# Reading an antibody interface with a DUF2007 protein

The target is a DUF2007 domain-containing protein from Planctomycetia: MRVDICSREDMETQALLLQALAEIGAIPDQGAILDLPLGQGLHRFIAPDGMLTVFADAWGVDLEGPDDLVQRVQMAMAKA

The starting antibody Fv, with heavy (HC) and light (LC) chains each numbered sequentially: VH: EVTLKESGPALVKPTQTLTLTCTFSGFSLSTDSLRFGWIRQPPGKALEWLANIMDGDEKGYNPSLKNRLTISKDTSKNQVVLTMTNMDPVDTATYYCARKFTGKGLVWGQGTMVTVSS VL: DIQMTQSPSSLSASVGDRVTITCLASEDIDNLLAWYQQKPGKAPKLLIYAASRLDSGVPSRFSGSGSGTDYTLTISSLQPEDFATYYCQQGYDKPLTFGGGTKVEIK

The predicted pose of the binder on its target:
């Protein structure tokens, strides 16, 4: 499942995304240190039941992963 | 099935303003990803990026053409519009609209040939 | 601006050949690279995104590899329908930029 999250300049929504990822137990892949706004590139997150990728590129900030994980992140973002 | 179709004049005189419209179907601007771009290709030459429009109406332009380009969207008509001012014969090209699928690359329209000559 | 240097600009190959096309970015683009196929008179078609991920419906003979600044498109066994021009494109930073293209022709 692939979803648009926000623009590269939307630090508030990016913060909600990172908070939601942490809430579902998705941890940045080996040695990654994340600040806002998210640096350009691919940001991998490892959850107990799969991997999520955050794309921060020339188009904006996107989330990709297994359907159930992406939906859980979206629900966690909506509750904040 | 998502489709994209470019429309506009096939012939433009030098100094005129070109307006190109990308009409799309199989999705809605109100409910789906709103990331679109315009690319051109002069005959026999490489692809050149012109502009993109993104979430929250954020826009990007090719810096060498920035003062000549405007990109906008019309949600009521399912359209993305490119305006390019002060056309010149060197701007003769096929113009493509494209949609950015989240996390992926572009899906392209069939293109429209624009010739700039007196 | 990120410059994309694509090589070779053209090549001749036979059906069944292994074909390799390279793309060099002027700076690290963190695998945010796409490959497109364009046939004469047609719009480009996505083959590969995120350097190595095949788009839906793309034959498995196409593969992408690389990291940092160096990226490669490989066609393991060239088919008649693969004669086309191929473009790389970085999506890392604005303005988006394309490689100059590689024309793959029948030998």
């Amino acid at each position: 499942m692939r979803v648009d999250i926000c623009s590269r300049e939307d630090m508030e929504t990016q913060a909600l995304l990172l908070q939601a990822l942490a809430e579902i137990g998705a941890i940045p892949d080996q040695g990654a240190i994340l600040d806002l706004p998210l640096g350009q590139g691919l940001h991998r997150f490892i959850a107990p039941d799969g991997m999520l990728t955050v794309f921060a590129d020339a188009w904006g900030v996107d989330l990709e992963g297994p359907d159930d994980l992406v939906q859980r992140v979206q629900m966690a973002m909506a509750k904040a | 099935e998502v489709t994209l179709k470019e429309s506009g004049p096939a012939l433009v005189k030098p100094t005129q303003t070109l307006t190109l419209t990308c009409t799309f179907s199989g999705f809605s601007l109100s409910t789906d990803s709103l990331r679109f771009g315009w690319i051109r290709q002069p005959p026999g030459k490489a692809l050149e990026w012109l502009a993109n429009i993104m979430d929250g109406d954020e826009k990007g332009y090719n810096p060498s053409l920035k003062n000549r380009l405007t990109i906008s969207k019309d949600t009521s008509k399912n359209q993305v519009v490119l305006t390019m001012t002060n056309m010149d014969p060197v701007d003769t090209a096929t113009y493509y609209c494209a949609r950015k699928f989240t996390g992926k690359g572009l899906v392209w329209g069939q293109g429209t040939m624009v010739t700039v000559s007196s | 601006d990120i410059q994309m240097t694509q090589s070779p600009s053209s090549l001749s190959a036979s059906v069944g050949d292994r074909v390799t096309i390279t793309c060099l970015a002027s700076e690290d683009i963190d695998n945010l690279l796409a490959w497109y196929q364009q046939k004469p008179g047609k719009a480009p078609k996505l083959l590969i995104y995120a350097a190595s991920r095949l788009d839906s419906g793309v034959p498995s003979r196409f593969s992408g590899s690389g990291s940092g600044t160096d990226y490669t498109l490989t066609i393991s066994s060239l088919q008649p329908e693969d004669f086309a021009t191929y473009y790389c494109q970085q999506g890392y930073d604005k303005p988006l930029t394309f490689g100059g293209g590689t024309k793959v022709e029948i030998k």

All structures and effects described here come from computation, and none from experiment.

## 1. HC M54W + HC L106A

HC M54 in CDR-H2 and HC L106 in CDR-H3 both rest against target W59. What happens if the first grows and the second shrinks?

Result: Predicted binding is about the same, and the starting design stays. HC W54 keeps the contact with target W59 and hydrogen-bonds to its backbone, while HC A106 makes no lasting contact. A gain and a loss may be cancelling.

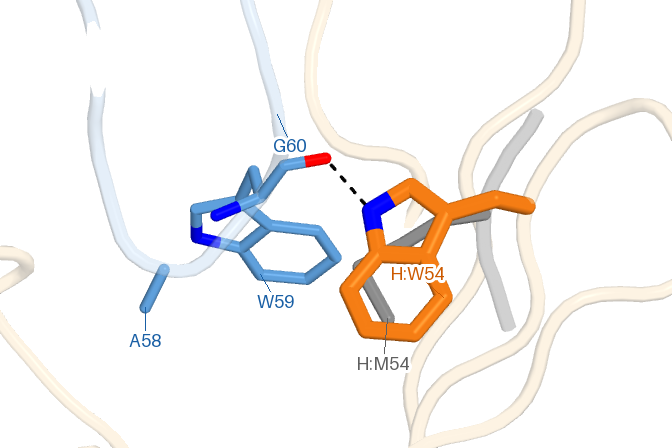
HC M54W beside target A58, W59 and G60, with the old side chain gray, the new one orange and target residues blue. The close-ups each come from a single predicted structure, whose polar contacts are dashed; the description keeps to bonds found in a majority of the models.

## 2. HC K100L

HC K100 in CDR-H3 also lies against target W59. Does it matter if leucine takes away the charge?

Result: Computed binding barely moves, and the edit is not kept. Leucine still meets target W59, which suggests that in this setting lysine contributes mainly its hydrocarbon stem.

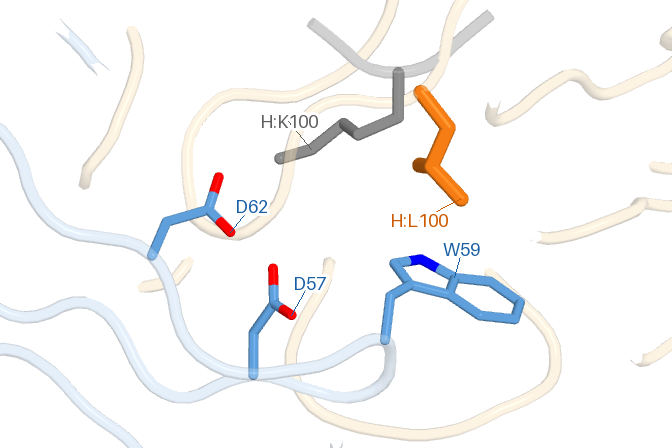
HC K100L with target D57, W59 and D62.

## 3. HC N52L + LC Y49D

HC N52 in CDR-H2 touches target W59, and the framework residue LC Y49 hydrogen-bonds to target R2. How do leucine near the ring and aspartate near the arginine fare?

Result: The predicted effect is neutral, so neither is adopted. HC L52 preserves the ring contact, but LC D49 finds no steady partner. An opposite charge nearby does not guarantee a salt bridge.

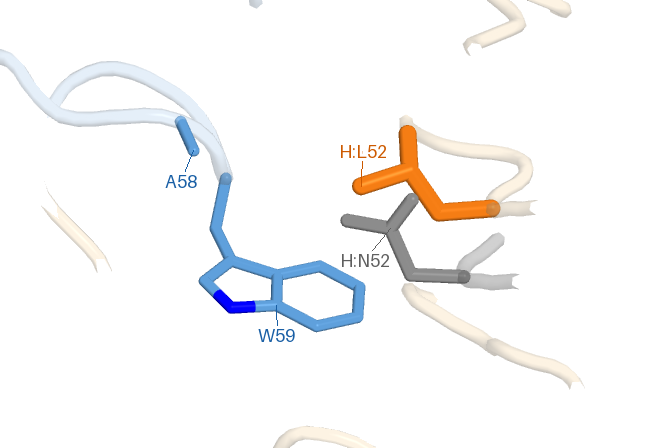
HC N52L next to target A58 and W59.

## 4. HC K100Y + LC Y92K

HC K100 touches target W59. In CDR-L3, LC Y92 covers target Q40 and G41 and shares a backbone hydrogen bond with target A58. What if lysine and tyrosine trade places?

Result: There is no clear predicted gain or loss, and the start remains the best design so far. HC Y100 stays on target W59 and hydrogen-bonds to D57. LC K92 still meets target Q40 and keeps the backbone bond to A58, so each replacement seems to cover much of the old role.

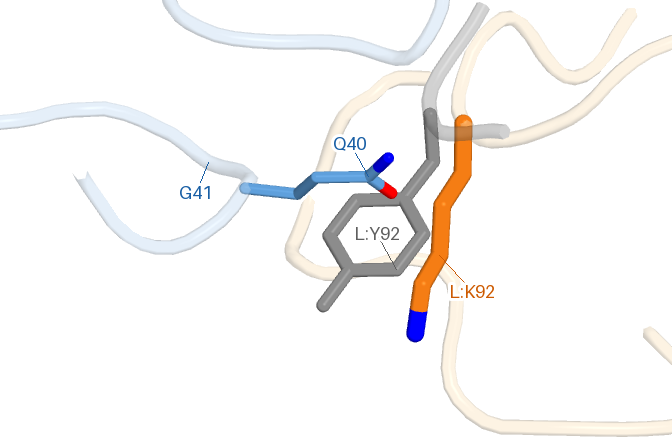
LC Y92K with target Q40 and G41.

## 5. LC D30S

LC D30 in CDR-L1 sits against target G41 and hydrogen-bonds to the backbone of L42. What does a smaller, uncharged serine do here?

Result: Predicted binding holds level, and aspartate stays. Serine only grazes target Q40, G41 and L42, implying that the original hydrogen bond brings little net benefit.

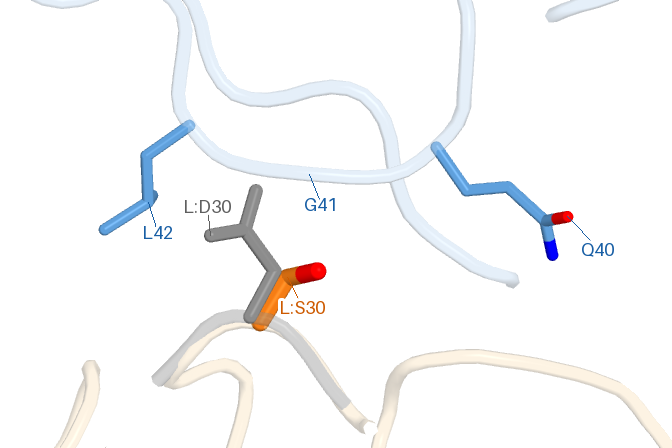
LC D30S beside target Q40, G41 and L42.

## 6. HC T102P + LC K94L

HC T102 in CDR-H3 contacts target R2, V3, D4 and D62, with a hydrogen bond to D4. LC K94 in CDR-L3 touches target A58. What follows when both become nonpolar?

Result: Computed binding goes up, and both edits are carried forward. HC P102 lies along target R2, V3 and D4 without the hydrogen bond, and LC L94 stays on A58. Nearby, HC K100 now forms salt bridges with target D57 and D62. Proline may hold the loop in a shape that presents this lysine to the acids, though neither edit is tested alone.

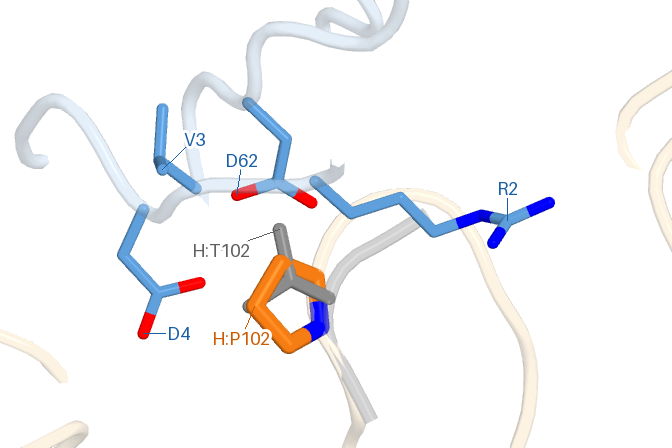
HC T102P with target R2, V3, D4 and D62.

## 7. HC K100V

In the best design so far, HC K100 pairs with target D57 and D62 and leans on W59. How does valine compare?

Result: The predicted loss is large, and lysine is retained. The complex can no longer be modelled with confidence. Leucine was tolerated here before the salt bridges formed, so the charge has probably become important, although valine's short, branched shape may also hurt.

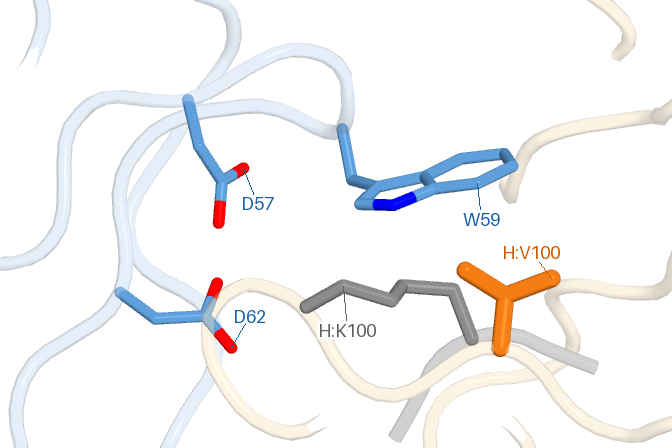
HC K100V near target D57, W59 and D62.

## 8. HC K100V + LC R53A

LC R53 in CDR-L2 forms a salt bridge with target E64. What if it becomes alanine while valine again replaces HC K100 at target D57, W59 and D62?

Result: Predicted binding is far weaker, and both edits are dropped. Again no reliable arrangement emerges. The valine alone does as much, so this variant says little about LC R53.

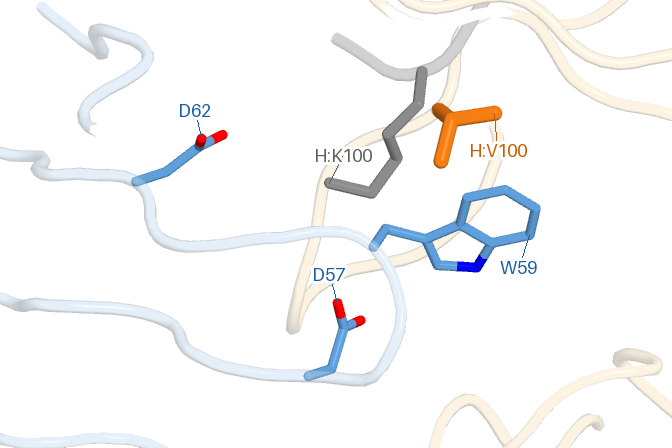
HC K100V, from the paired edits, with target D57, W59 and D62.

## 9. HC L106F + LC D30I

HC L106 borders target W59, while LC D30 meets target G41 and the L42 backbone. What comes of adding hydrophobic bulk at both sites?

Result: Computed binding falls sharply, and the pair is set aside. The binder's placement is too uncertain for contacts to explain why. Crowding at either site is possible.

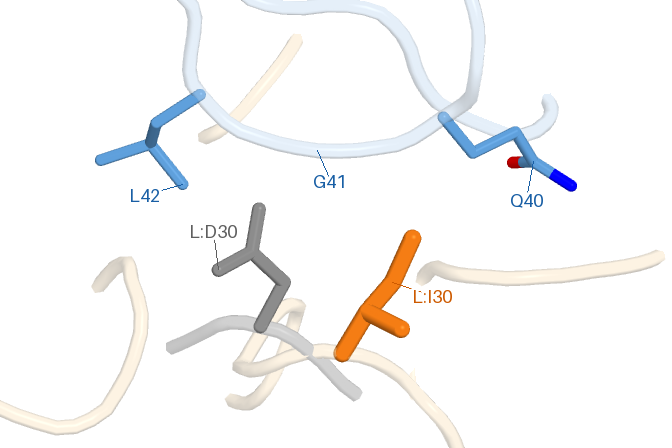
LC D30I alongside target Q40, G41 and L42.

## 10. HC R35L

HC R35 in CDR-H1 forms salt bridges with target D4 and D62, presses against W59 and G60, and hydrogen-bonds to the target backbone at C6, W59 and V61. What does leucine make of this site?

Result: The edit is expected to reduce affinity greatly and is not kept. No dependable bound structure is found. Leucine offers neither charge nor side-chain hydrogen bonds, which probably leaves the target's acids and backbone carbonyls without a partner.

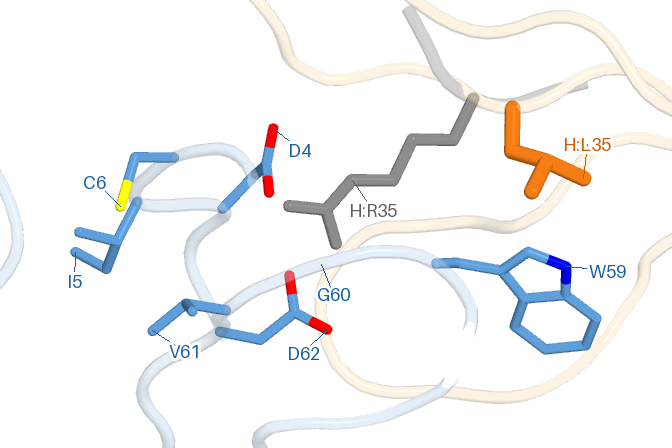
HC R35L among target D4, C6, W59, G60, V61 and D62.

## 11. HC R35K + LC Y49L

Lysine would preserve the charge that HC R35 offers target D4 and D62. What happens when it is combined with leucine at LC Y49, the hydrogen-bond partner of target R2?

Result: The predicted effect is strongly negative, so the best design so far stands. HC K35 keeps the salt bridges and the bond to the target W59 backbone, but not those to C6 and V61. LC L49 has no stable contact. Since losing that tyrosine was tolerated in variant 3, suspicion falls on the loss of arginine's broad hydrogen-bonding group, without proof.

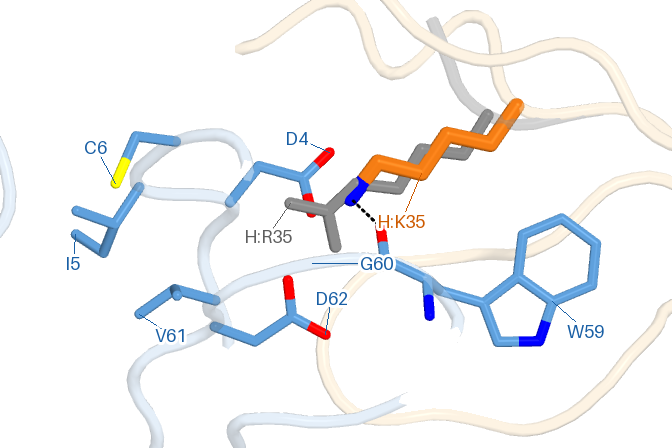
HC R35K among target D4, C6, W59, G60, V61 and D62.

## 12. HC D55R

HC D55 in CDR-H2 touches target C6 and lies close to another acid, target D4. What does reversing its charge do?

Result: Predicted binding is stronger, and the edit joins the best design so far. HC R55 keeps the C6 contact, forms a salt bridge with target D4 and hydrogen-bonds to that residue's backbone. Turning repulsion into attraction is the likely reason.

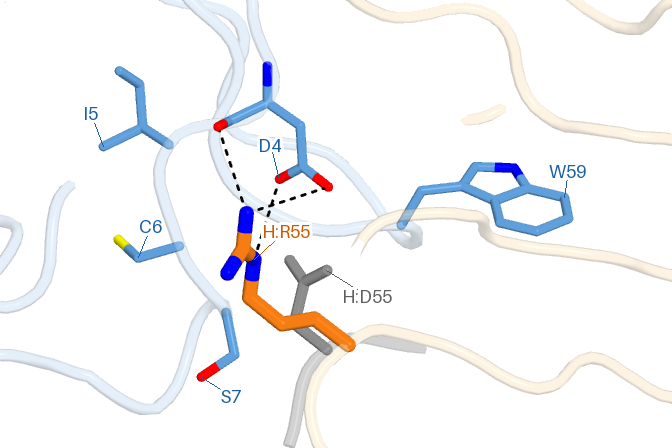
HC D55R with target D4, I5, C6, S7 and W59.

## 13. HC R35K + HC P102R

HC R35 engages target D4, D62 and W59, while HC P102 now rests on target R2 and V3. How do lysine and arginine serve in their respective places?

Result: This variant brings a large predicted loss and is discarded. HC K35 keeps its salt bridges but loses the bond to the target W59 backbone. HC R102 scarcely reaches target R2, and HC K100 no longer pairs with D57 or D62. Either edit could contribute, the second perhaps by loosening the loop.

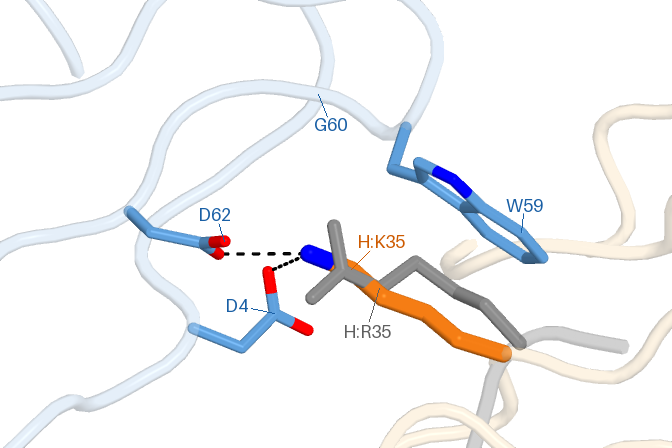
HC R35K beside target D4, W59, G60 and D62.

## 14. HC G103K

HC G103 in CDR-H3 hydrogen-bonds through its backbone to target D62. What if it acquires a lysine side chain?

Result: Computed binding goes down steeply, and glycine stays. The backbone bond disappears, the new lysine only brushes target R2, and HC K100 loses its salt bridge to target D57. A long, positive side chain probably cannot fit near R2 without displacing the loop.

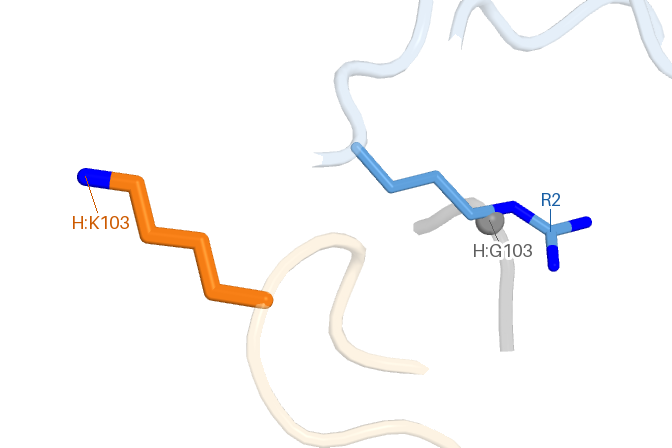
HC G103K near target R2, with the old binder superimposed on the new pose.

## 15. HC P102K + LC D30H

HC P102 contacts target R2 and V3, and LC D30 contacts target G41 and L42. Where do lysine and histidine take the design?

Result: The pair is expected to reduce affinity substantially and is left behind. HC K102 lies against target R2, while LC H30 hardly meets the target. HC K100 loses its salt bridge to target D62, and LC Y49 its bond to R2. The echo of variant 13 suggests that a flexible cation suits HC 102 poorly, though histidine may share the blame.

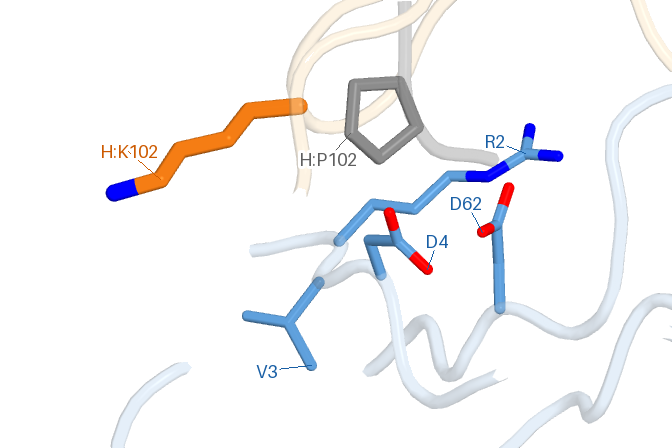
HC P102K with target R2, V3, D4 and D62.

## 16. HC F101I + LC D30A

HC F101 in CDR-H3 leans on target R2, and LC D30 still meets target G41 and the L42 backbone. What is the effect of making both smaller?

Result: There is a predicted gain, and both edits are kept. Each new side chain makes only glancing contact, but other residues shift. HC R55 reaches target I5, HC P102 meets D62, and the HC G103 backbone bonds to R2, although HC K100 gives up its salt bridge to D62. Smaller side chains may let the interface settle better, but the credit cannot be divided.

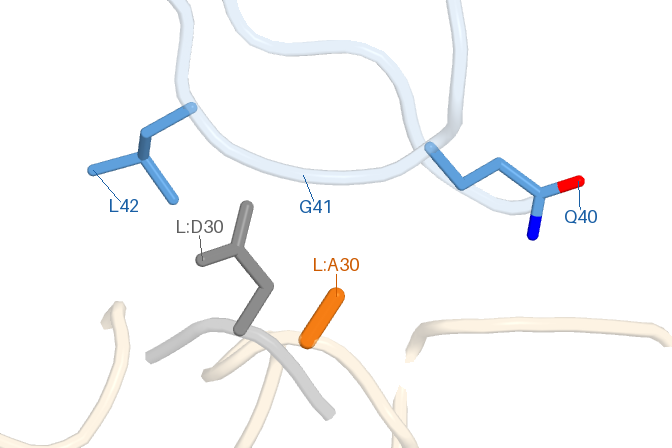
LC D30A next to target Q40, G41 and L42.

## 17. HC G103A + LC G91S

These glycines bond through their backbones, HC G103 to target R2 and D62, and LC G91 in CDR-L3 to target A58. What changes if each gains a small side chain?

Result: Predicted binding is essentially unchanged, and the glycines remain. The backbone bonds survive, and HC A103 also touches target F55. HC 103 appears to have room for a methyl group, unlike the lysine tried earlier.

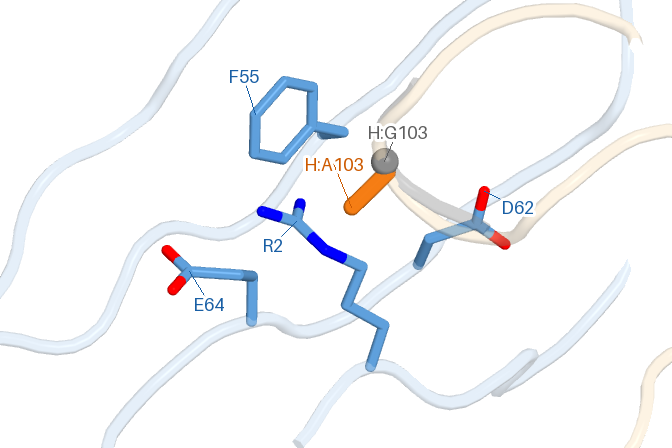
HC G103A with target R2, F55, D62 and E64.

## 18. HC M54A

HC M54 lies against target W59. What happens when it is trimmed to alanine?

Result: The predicted effect is negative, so methionine stays. Alanine barely reaches target W59, and HC R35 loses its bond to that residue's backbone, although HC K100 regains its salt bridge to D62. With tryptophan tolerated in variant 1, this position seems to need enough bulk to cover the ring.

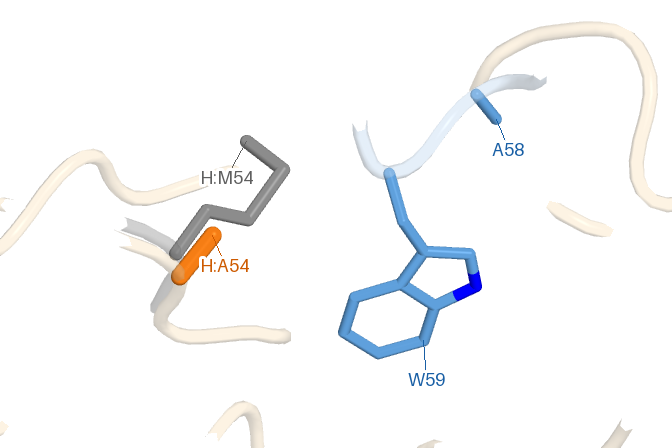
HC M54A beside target A58 and W59.

## What this target wants from a binder

The best design overall is variant 16, carrying HC D55R + HC F101I + HC T102P + LC D30A + LC K94L. Its complex is modelled with confidence, and its predicted binding is far stronger than that of the start.

Its sequence: VH: EVTLKESGPALVKPTQTLTLTCTFSGFSLSTDSLRFGWIRQPPGKALEWLANIMRGDEKGYNPSLKNRLTISKDTSKNQVVLTMTNMDPVDTATYYCARKIPGKGLVWGQGTMVTVSS VL: DIQMTQSPSSLSASVGDRVTITCLASEDIANLLAWYQQKPGKAPKLLIYAASRLDSGVPSRFSGSGSGTDYTLTISSLQPEDFATYYCQQGYDLPLTFGGGTKVEIK

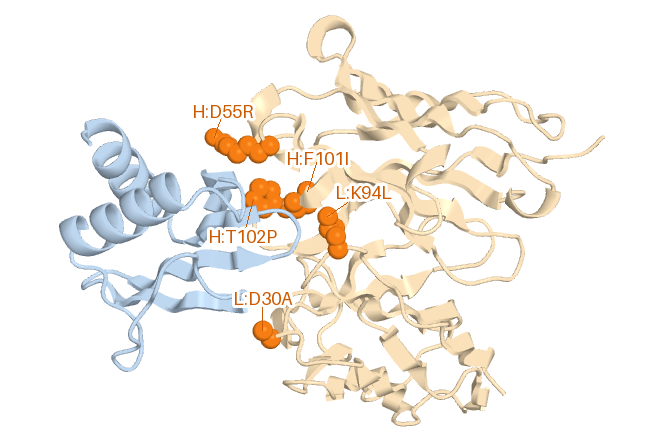
The whole final complex, with the target pale blue, the binder pale orange and side chains that differ from the start as orange spheres.

The predictions favor positive charge facing the target's acids: arginine at HC 35 for D4 and D62, arginine at HC 55 for D4, and lysine at HC 100 for D57. They also favor surrounding target W59, using HC N52, HC L106, LC L96 and a sizeable side chain such as methionine at HC 54.

In CDR-H3, the preferred pattern is proline at HC 102 and glycine or alanine at HC 103, whose backbone bonds to target R2 and D62. In CDR-L3, a small residue at LC 91 keeps the backbone bond to target A58. Isoleucine at HC 101, alanine at LC 30 and leucine at LC 94 belong to the favored combination, though, like the proline, each is supported only as part of a pair.

The predictions argue against replacing HC R35, putting valine at HC 100 once its lysine is paired with the acids, trimming HC M54 to alanine, or placing long cations at HC 102 or HC 103 beside target R2. Added bulk at HC 106 or LC 30 is also suspect, on less certain evidence.